Engineer: The target is DNA-directed RNA polymerase II subunit RPB4, with this sequence: MIFLVEFENSETLLNSEVHMLLEHRKQQNESAEEEQELSEVFMKTLNYTSRFSRFKNRETIASVRSLLLQKKFHRFELACLANLCPETADEGKALIPSLEGRFEEEELQQILDAIQTKRSFQ

The starting minibinder is: GLTLEEAARRLQEALARAERRGHTPEDFIEVISAALDFLDALEEAEEEGEEFSPEAHYAFSQGLAFIVFYLRFFENQ

In silico complex, binder last:
């Protein structure tokens, strides 16, 4: 009961957000008087999210989320776009088939260009 | 070990079962296990020089939510 409710209410996190959460927890562990060994699950996830993080700071992430929330993306589409940061509309539709036919090509391309611009200023 | 394609397919199947069955605790465990197998397969694929697979990483992103929930609620006790 509680397990399922908490899971369904969980915010979908980006690779960059997961990385920051796990890195913070790792730093706290390293600063403790008795450093605990971090689990295999923890370390493998940290390594993956570190490698595939597309954003360097919370301000950029918030700006991208705000941009994408203004559009008619499903929650999983928003996460995939932010995690993968495709450069072209064709690439985006290939990665996320549910986008096909829901946006004009030019509109999708403008959204993707805006994400790349935000990435360049971070 | 599994190929990256096989690991991604098994992860997708675990995710589909979880959706059909309403995300039971058993479904959760199966998704996390398949996601960890995916990460092992990814390391092996990269050592063999395989190119980036957008489809495989998309499948993993769906499993990542299960892992994060697990780390927050079961290992952070």
């Amino acid at each position: 009961m509680i397990f399922l409710v908490e899971f369904e209410n969980s915010e979908t996190l980006l690779n960059s957000e997961v990385h920051m959460l796990l890195e913070h927890r790792k730093q706290q562990n390293e600063s403790a008087e008795e450093e605990q060994e971090l689990s295999e699950v923890f370390m493998k996830t940290l390594n993956y999210t570190s490698r595939f993080s597309r954003f360097k700071n919370r301000e950029t992430i918030a700006s991208v989320r705000s941009l994408l929330l203004q559009k008619k993306f499903h929650r999983f589409e928003l996460a995939c776009l932010a995690n993968l940061c495709p450069e072209t509309a064709d690439e985006g539709k290939a990665l996320i088939p549910s986008l096909e036919g829901r946006f004009e090509e030019e509109e999708l391309q403008q959204i993707l260009d805006a994400i790349q611009t935000k990435r360049s200023f971070q | 070990g599994l190929t990256l394609e096989e690991a991604a397919r098994r992860l997708q199947e675990a995710l589909a079962r979880a959706e059909r069955r309403g995300h039971t605790p058993e479904d959760f465990i199966e998704v996390i296990s398949a996601a960890l197998d995916f990460l092992d397969a990814l390391e092996e694929a990269e050592e063999e020089g395989e190119e980036f697979s957008p489809e495989a990483h998309y499948a993993f992103s769906q499993g990542l939510a299960f892992i994060v929930f697990y780390l927050r609620f079961f290992e952070n006790q």

Analyst: All structures and outcomes here come from computer predictions, with nothing measured in an experiment.

Engineer: The first design combines Leu64Lys and Leu71Glu in the binder's third helix. Leu64 rests against the target's Val18 and Thr49, and Leu71 against its Val41 and Phe42. What happens?

Analyst: It comes out far behind the start in the prediction, with no reliable binding arrangement. Burying charges against largely nonpolar surfaces is probably costly, though either substitution could be responsible.

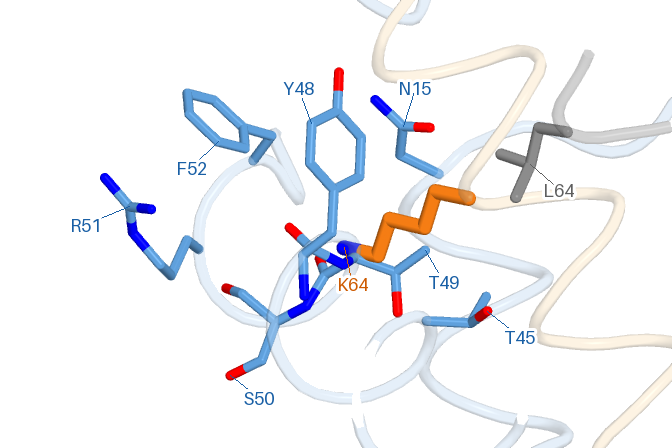
Leu64Lys on the earlier pose near Thr45, Tyr48 and Thr49, with the old side chain gray, the new one orange and target residues blue. In every panel, a dashed line is a polar contact in that particular model; a bond that most other predictions lack is treated as absent in the text.

Engineer: What about Leu39Ser with Leu71Pro? Leu39, in the second helix, lies against the target's Lys44 and Tyr48, and Leu71 meets Val41 and Phe42.

Analyst: The pair is predicted to be very damaging, and the binder's placement becomes uncertain. Serine gives up nonpolar surface and proline can disrupt a helix, so both are plausible causes.

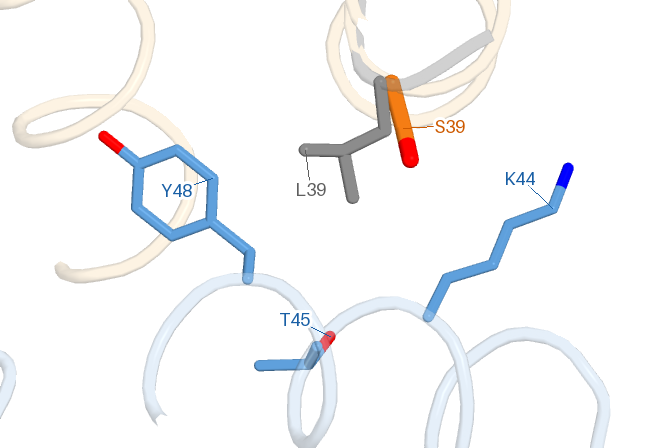
Leu39Ser on the earlier pose, beside target Lys44, Thr45 and Tyr48.

Engineer: And Leu42Ile with Phe52Leu? Leu42 touches the target's Tyr48, while the binder's Phe52, in a loop, meets the target's own Phe52.

Analyst: The modelled interaction gets weaker. Ile42 still reaches Tyr48, but Leu52 only grazes that residue, and the binder's His57 stops packing against it. Losing the aromatic pairing may contribute.

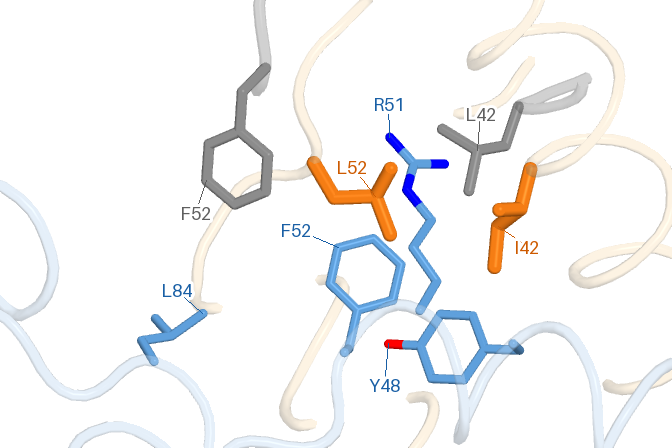
Leu42Ile and Phe52Leu with target Tyr48, Arg51, Phe52 and Leu84.

Engineer: How does Val68Glu fare alone? Val68, in the third helix, sits against the target's Val18.

Analyst: It falls far behind in the prediction and yields no dependable pose. The likely problem is a carboxylate facing a hydrophobic patch that cannot compensate for the water it sheds.

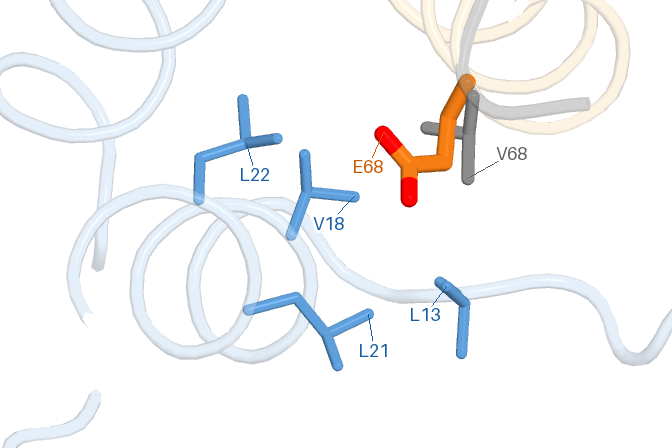
Val68Glu on the earlier pose, near target Leu13, Val18, Leu21 and Leu22.

Engineer: Next is Leu42Tyr with Tyr70Phe. Leu42 contacts the target's Tyr48, and Tyr70 just brushes its Val41.

Analyst: This design comes out behind in the prediction. Tyr42 reaches both Tyr48 and the target's Phe52, while Phe70 has no consistent partner. Those contacts do not readily explain the decline.

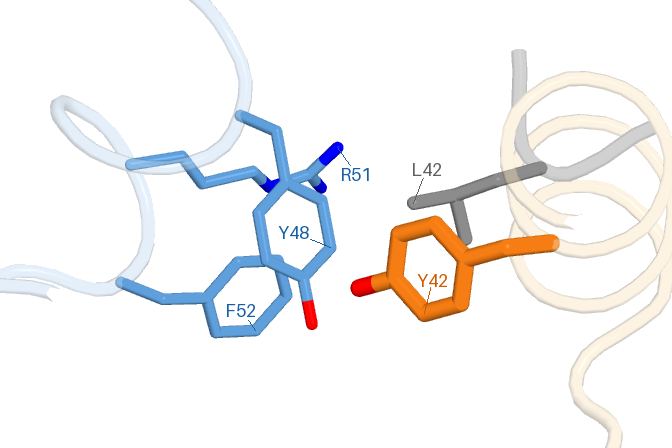
Leu42Tyr beside target Tyr48, Arg51 and Phe52.

Engineer: What does Ser61Asn do? Ser61, in the third helix, hardly reaches the target's Asn83.

Analyst: It is predicted to be advantageous and becomes the running best. Asn61 hydrogen-bonds to the target's Asn15, Tyr48 and Asn83, although the binder's Tyr58 leaves Phe76. The longer amide, both a donor and an acceptor, apparently reaches polar partners that serine cannot.

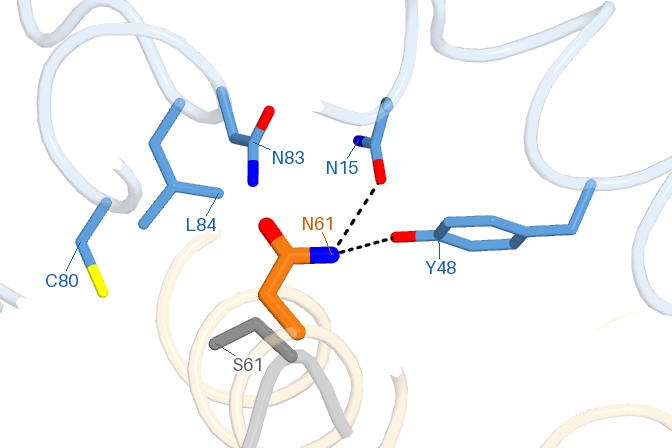
Ser61Asn among target Asn15, Tyr48 and Asn83.

Engineer: With Asn61 carried forward, what about Asp40Glu and Leu64Phe? Asp40 forms a salt bridge with the target's Lys44, and Leu64 touches Val18 and Thr49.

Analyst: The modelled interaction gets much weaker, with no trustworthy pose. Glutamate preserves the charge, so I suspect the bulky ring more, but this pairing cannot separate them.

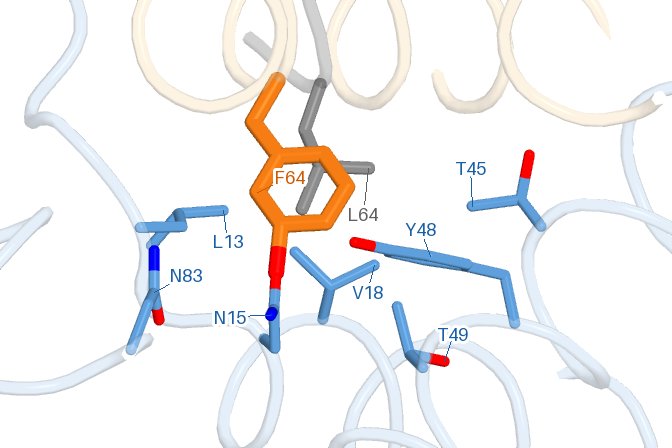
Leu64Phe near target Asn15, Val18, Thr45 and Thr49.

Engineer: And Glu43Arg with Phe66Tyr? Glu43 skims the target's Asn47, and Phe66 leans on its Phe7.

Analyst: These are predicted to be tolerated, with about the same result, so the running best stands. Arg43 makes no lasting contact and Tyr66 stays on Phe7. Presumably position 43 is peripheral and either ring serves at 66.

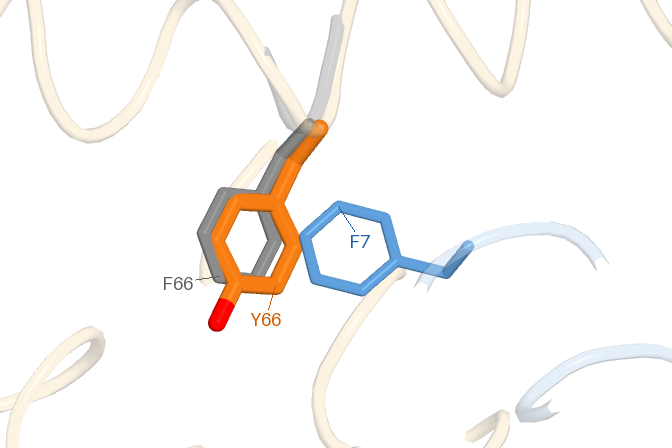
Phe66Tyr beside target Phe7.

Engineer: What of Phe28Leu with Leu39Ala, both in the second helix? Phe28 covers the target's Phe3 and Phe7, and Leu39 its Lys44 and Tyr48.

Analyst: The prediction puts this far behind and cannot place the binder confidently. Both side chains shrink, which probably leaves gaps in the nonpolar packing.

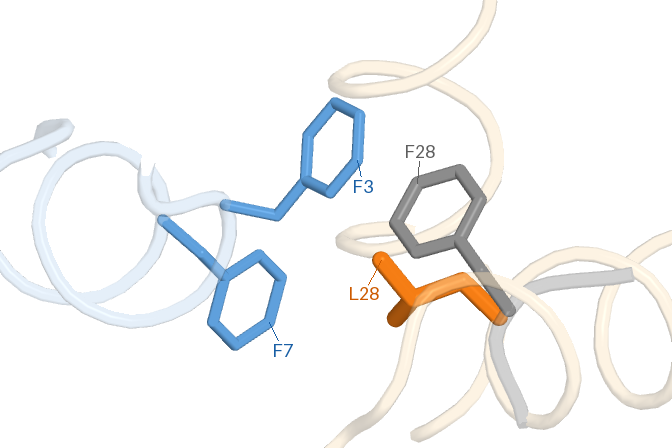
Phe28Leu with target Phe3 and Phe7.

Engineer: How about Phe60Trp? Phe60, in the third helix, rests on the target's Tyr48.

Analyst: It is predicted to be strongly damaging. Trp60 touches Thr45 and Tyr48 and hydrogen-bonds to Asn15, but the binder's Asn61 loses its bonds to Asn15 and Tyr48. The larger ring seems to disturb its neighbor's polar network, so a new bond need not be a net gain.

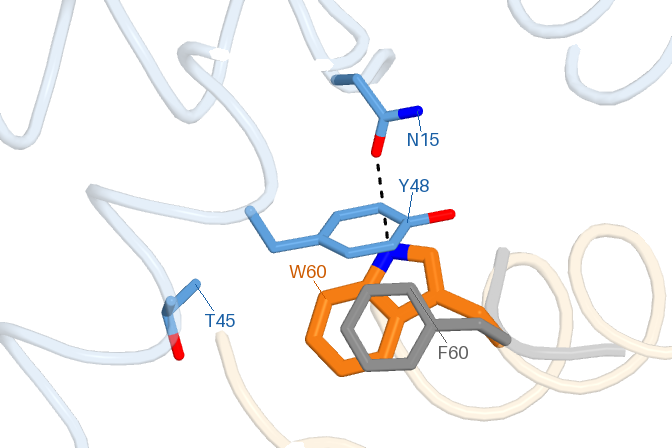
Phe60Trp among target Asn15, Thr45 and Tyr48.

Engineer: Now Pro54Ile with Leu64Phe? Pro54, early in the third helix, touches the target's Leu95, and Leu64 meets Val18 and Thr49.

Analyst: This lands far behind the running best in the prediction. Ile54 adds contact with the target's Leu84, and Phe64 with Asn15 and Thr45. However, Asn61 again loses its bonds to Asn15 and Tyr48, and the binder's Phe28 leaves Phe7. Crowding at 64 would fit both designs containing Phe64, though neither isolates it.

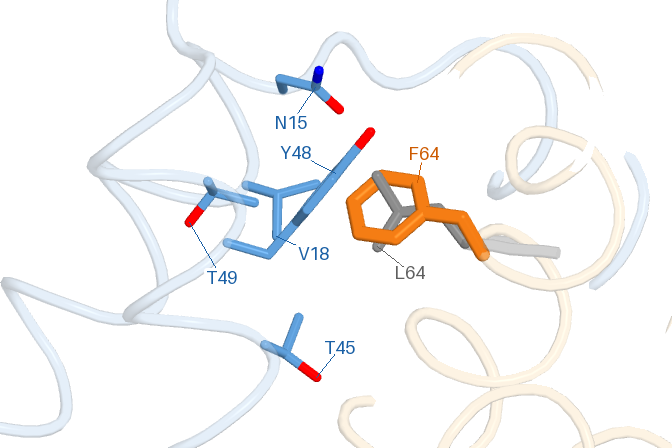
Leu64Phe with target Asn15, Val18, Thr45, Tyr48 and Thr49.

Engineer: What about Leu39Met with Ala65Ser? Leu39 lies on the target's Lys44 and Tyr48, and Ala65 against its Phe7.

Analyst: A much weaker modelled interaction results. Met39 keeps those partners and adds Thr45, while Ser65 only grazes Phe7 and nearby residues. Asn61's bonds to Asn15 and Tyr48 disappear, as does the pairing between the two Phe52 rings. Either substitution might nudge the helices out of position.

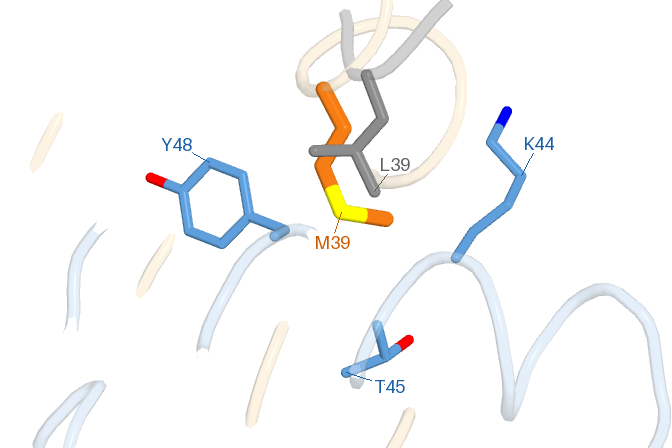
Leu39Met beside target Lys44, Thr45 and Tyr48.

Engineer: And Phe52Lys with Phe66Met? These binder rings meet the target's Phe52 and Phe7, respectively.

Analyst: Together they are predicted to be severely damaging, leaving the pose unresolved. Flexible chains, one of them charged, probably substitute poorly for rings against aromatic partners.

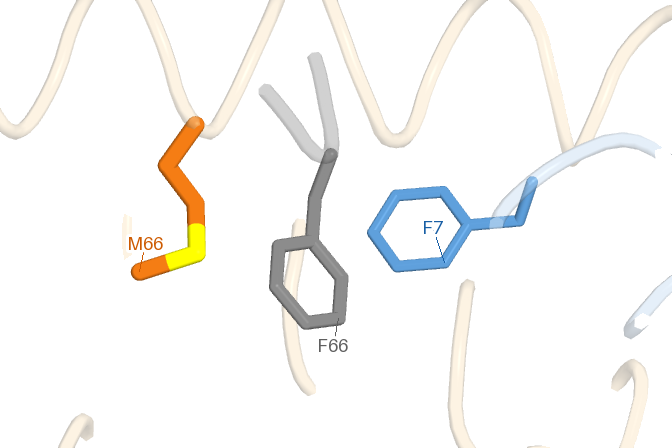
Phe66Met on the earlier pose, beside target Phe7.

Engineer: How do Val68Leu and Phe73Leu do? Val68 contacts the target's Val18, and Phe73 scarcely reaches its Phe3.

Analyst: They come out ahead in the prediction, giving a new running best. Leu68 spans Val18 and Leu22, while Leu73 has no stable target contact. The pose shifts: the binder's Ile32 meets Val41, its Phe52 meets Leu84 and Leu95, and Asn61 gives up its bond to Tyr48. Fuller hydrophobic packing at 68 is a plausible reason, but Leu73 may contribute too.

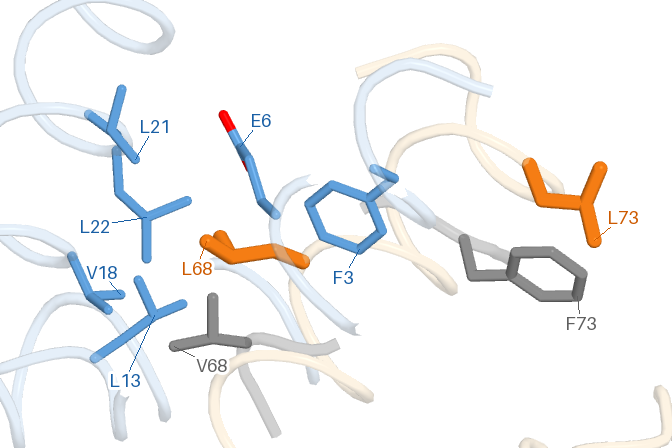
Val68Leu and Phe73Leu with target Phe3, Val18 and Leu22.

Engineer: Keeping both leucines, what about Asp40Trp with Pro54Leu? Asp40 pairs with the target's Lys44, and Pro54 touches its Leu95.

Analyst: The modelled interaction weakens. Trp40 packs against Lys44 and hydrogen-bonds to the target's Glu40, while Leu54 reaches Pro86, Glu91 and Leu95. The pose moves, and the binder's Glu43 takes over the salt bridge, but Ile32 and Phe52 lose their recently gained contacts. That lost packing may outweigh the additions.

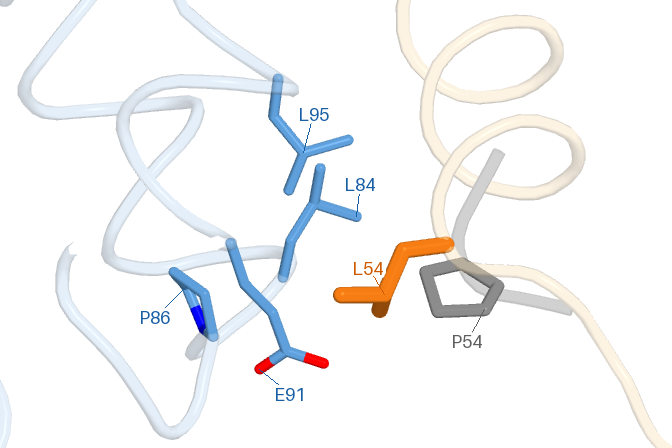
Pro54Leu, with the old binder laid onto the new pose, near target Pro86, Glu91 and Leu95.

Engineer: What happens with Phe69Met and Arg72Glu? In the running best, Phe69 touches the target's Phe3 and Leu4, and Arg72 has no regular partner.

Analyst: The pair is predicted to be advantageous and becomes the running best. Met69 settles against Phe7, Glu72 against Ile2, and the binder's Ala65 gains Leu13. Some contacts go, including the binder's Phe28 with Phe7 and its Asn76 backbone bond to Arg25. The target's N-terminal loop may fit better, but neither substitution can take sole credit.

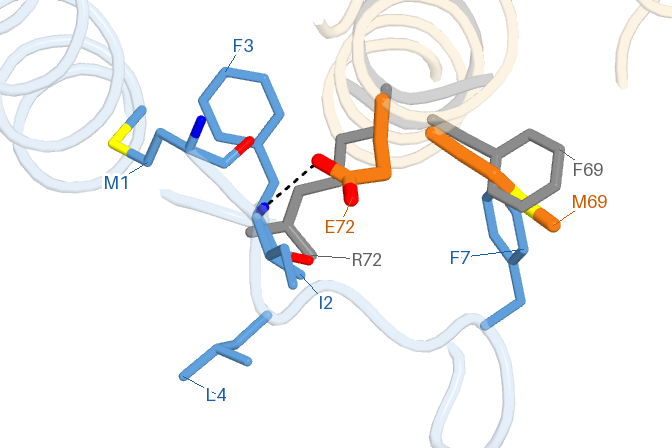
Phe69Met and Arg72Glu with target Ile2, Phe3, Leu4 and Phe7.

Engineer: Which design is best overall?

Analyst: That one, carrying Ser61Asn, Val68Leu, Phe69Met, Arg72Glu and Phe73Leu. It comes out far ahead of the start in the prediction, with a confidently modelled interface: GLTLEEAARRLQEALARAERRGHTPEDFIEVISAALDFLDALEEAEEEGEEFSPEAHYAFNQGLAFILMYLELFENQ

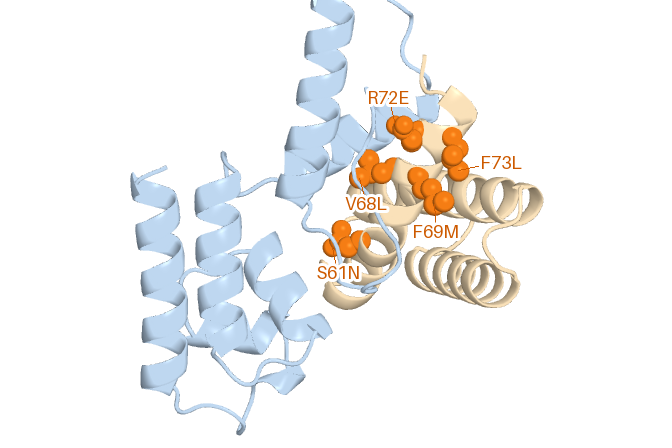
The final complex, with the target pale blue, the binder pale orange and substituted side chains as orange spheres.

Engineer: So what does this target want from a binder?

Analyst: The predictions favor a mostly hydrophobic face on the second and third helices. That means Leu64 and Leu68 against the target's Val18 and Leu22 patch, Leu71 on Phe42, and Leu39, Leu42 and Phe60 around Tyr48. Phenylalanine at binder position 52 covers Leu84 and Leu95, while Ala65, an aromatic ring at 66 and Met69 meet Phe7.

Polar groups are favored where they have partners, above all Asn61 with the target's Asn15 and Asn83. The best design also keeps salt bridges from Asp40 to Lys44 and from Glu46 to Arg51.

The clearest things to avoid are glutamate at 68 and tryptophan at 60. With less certainty, since these substitutions come in pairs, the predictions also disfavor charge or extra bulk at 64, charge or proline at 71, and replacing Leu39 or Phe52. Additional contacts seem to help only when the surrounding packing and hydrogen bonds can accommodate them.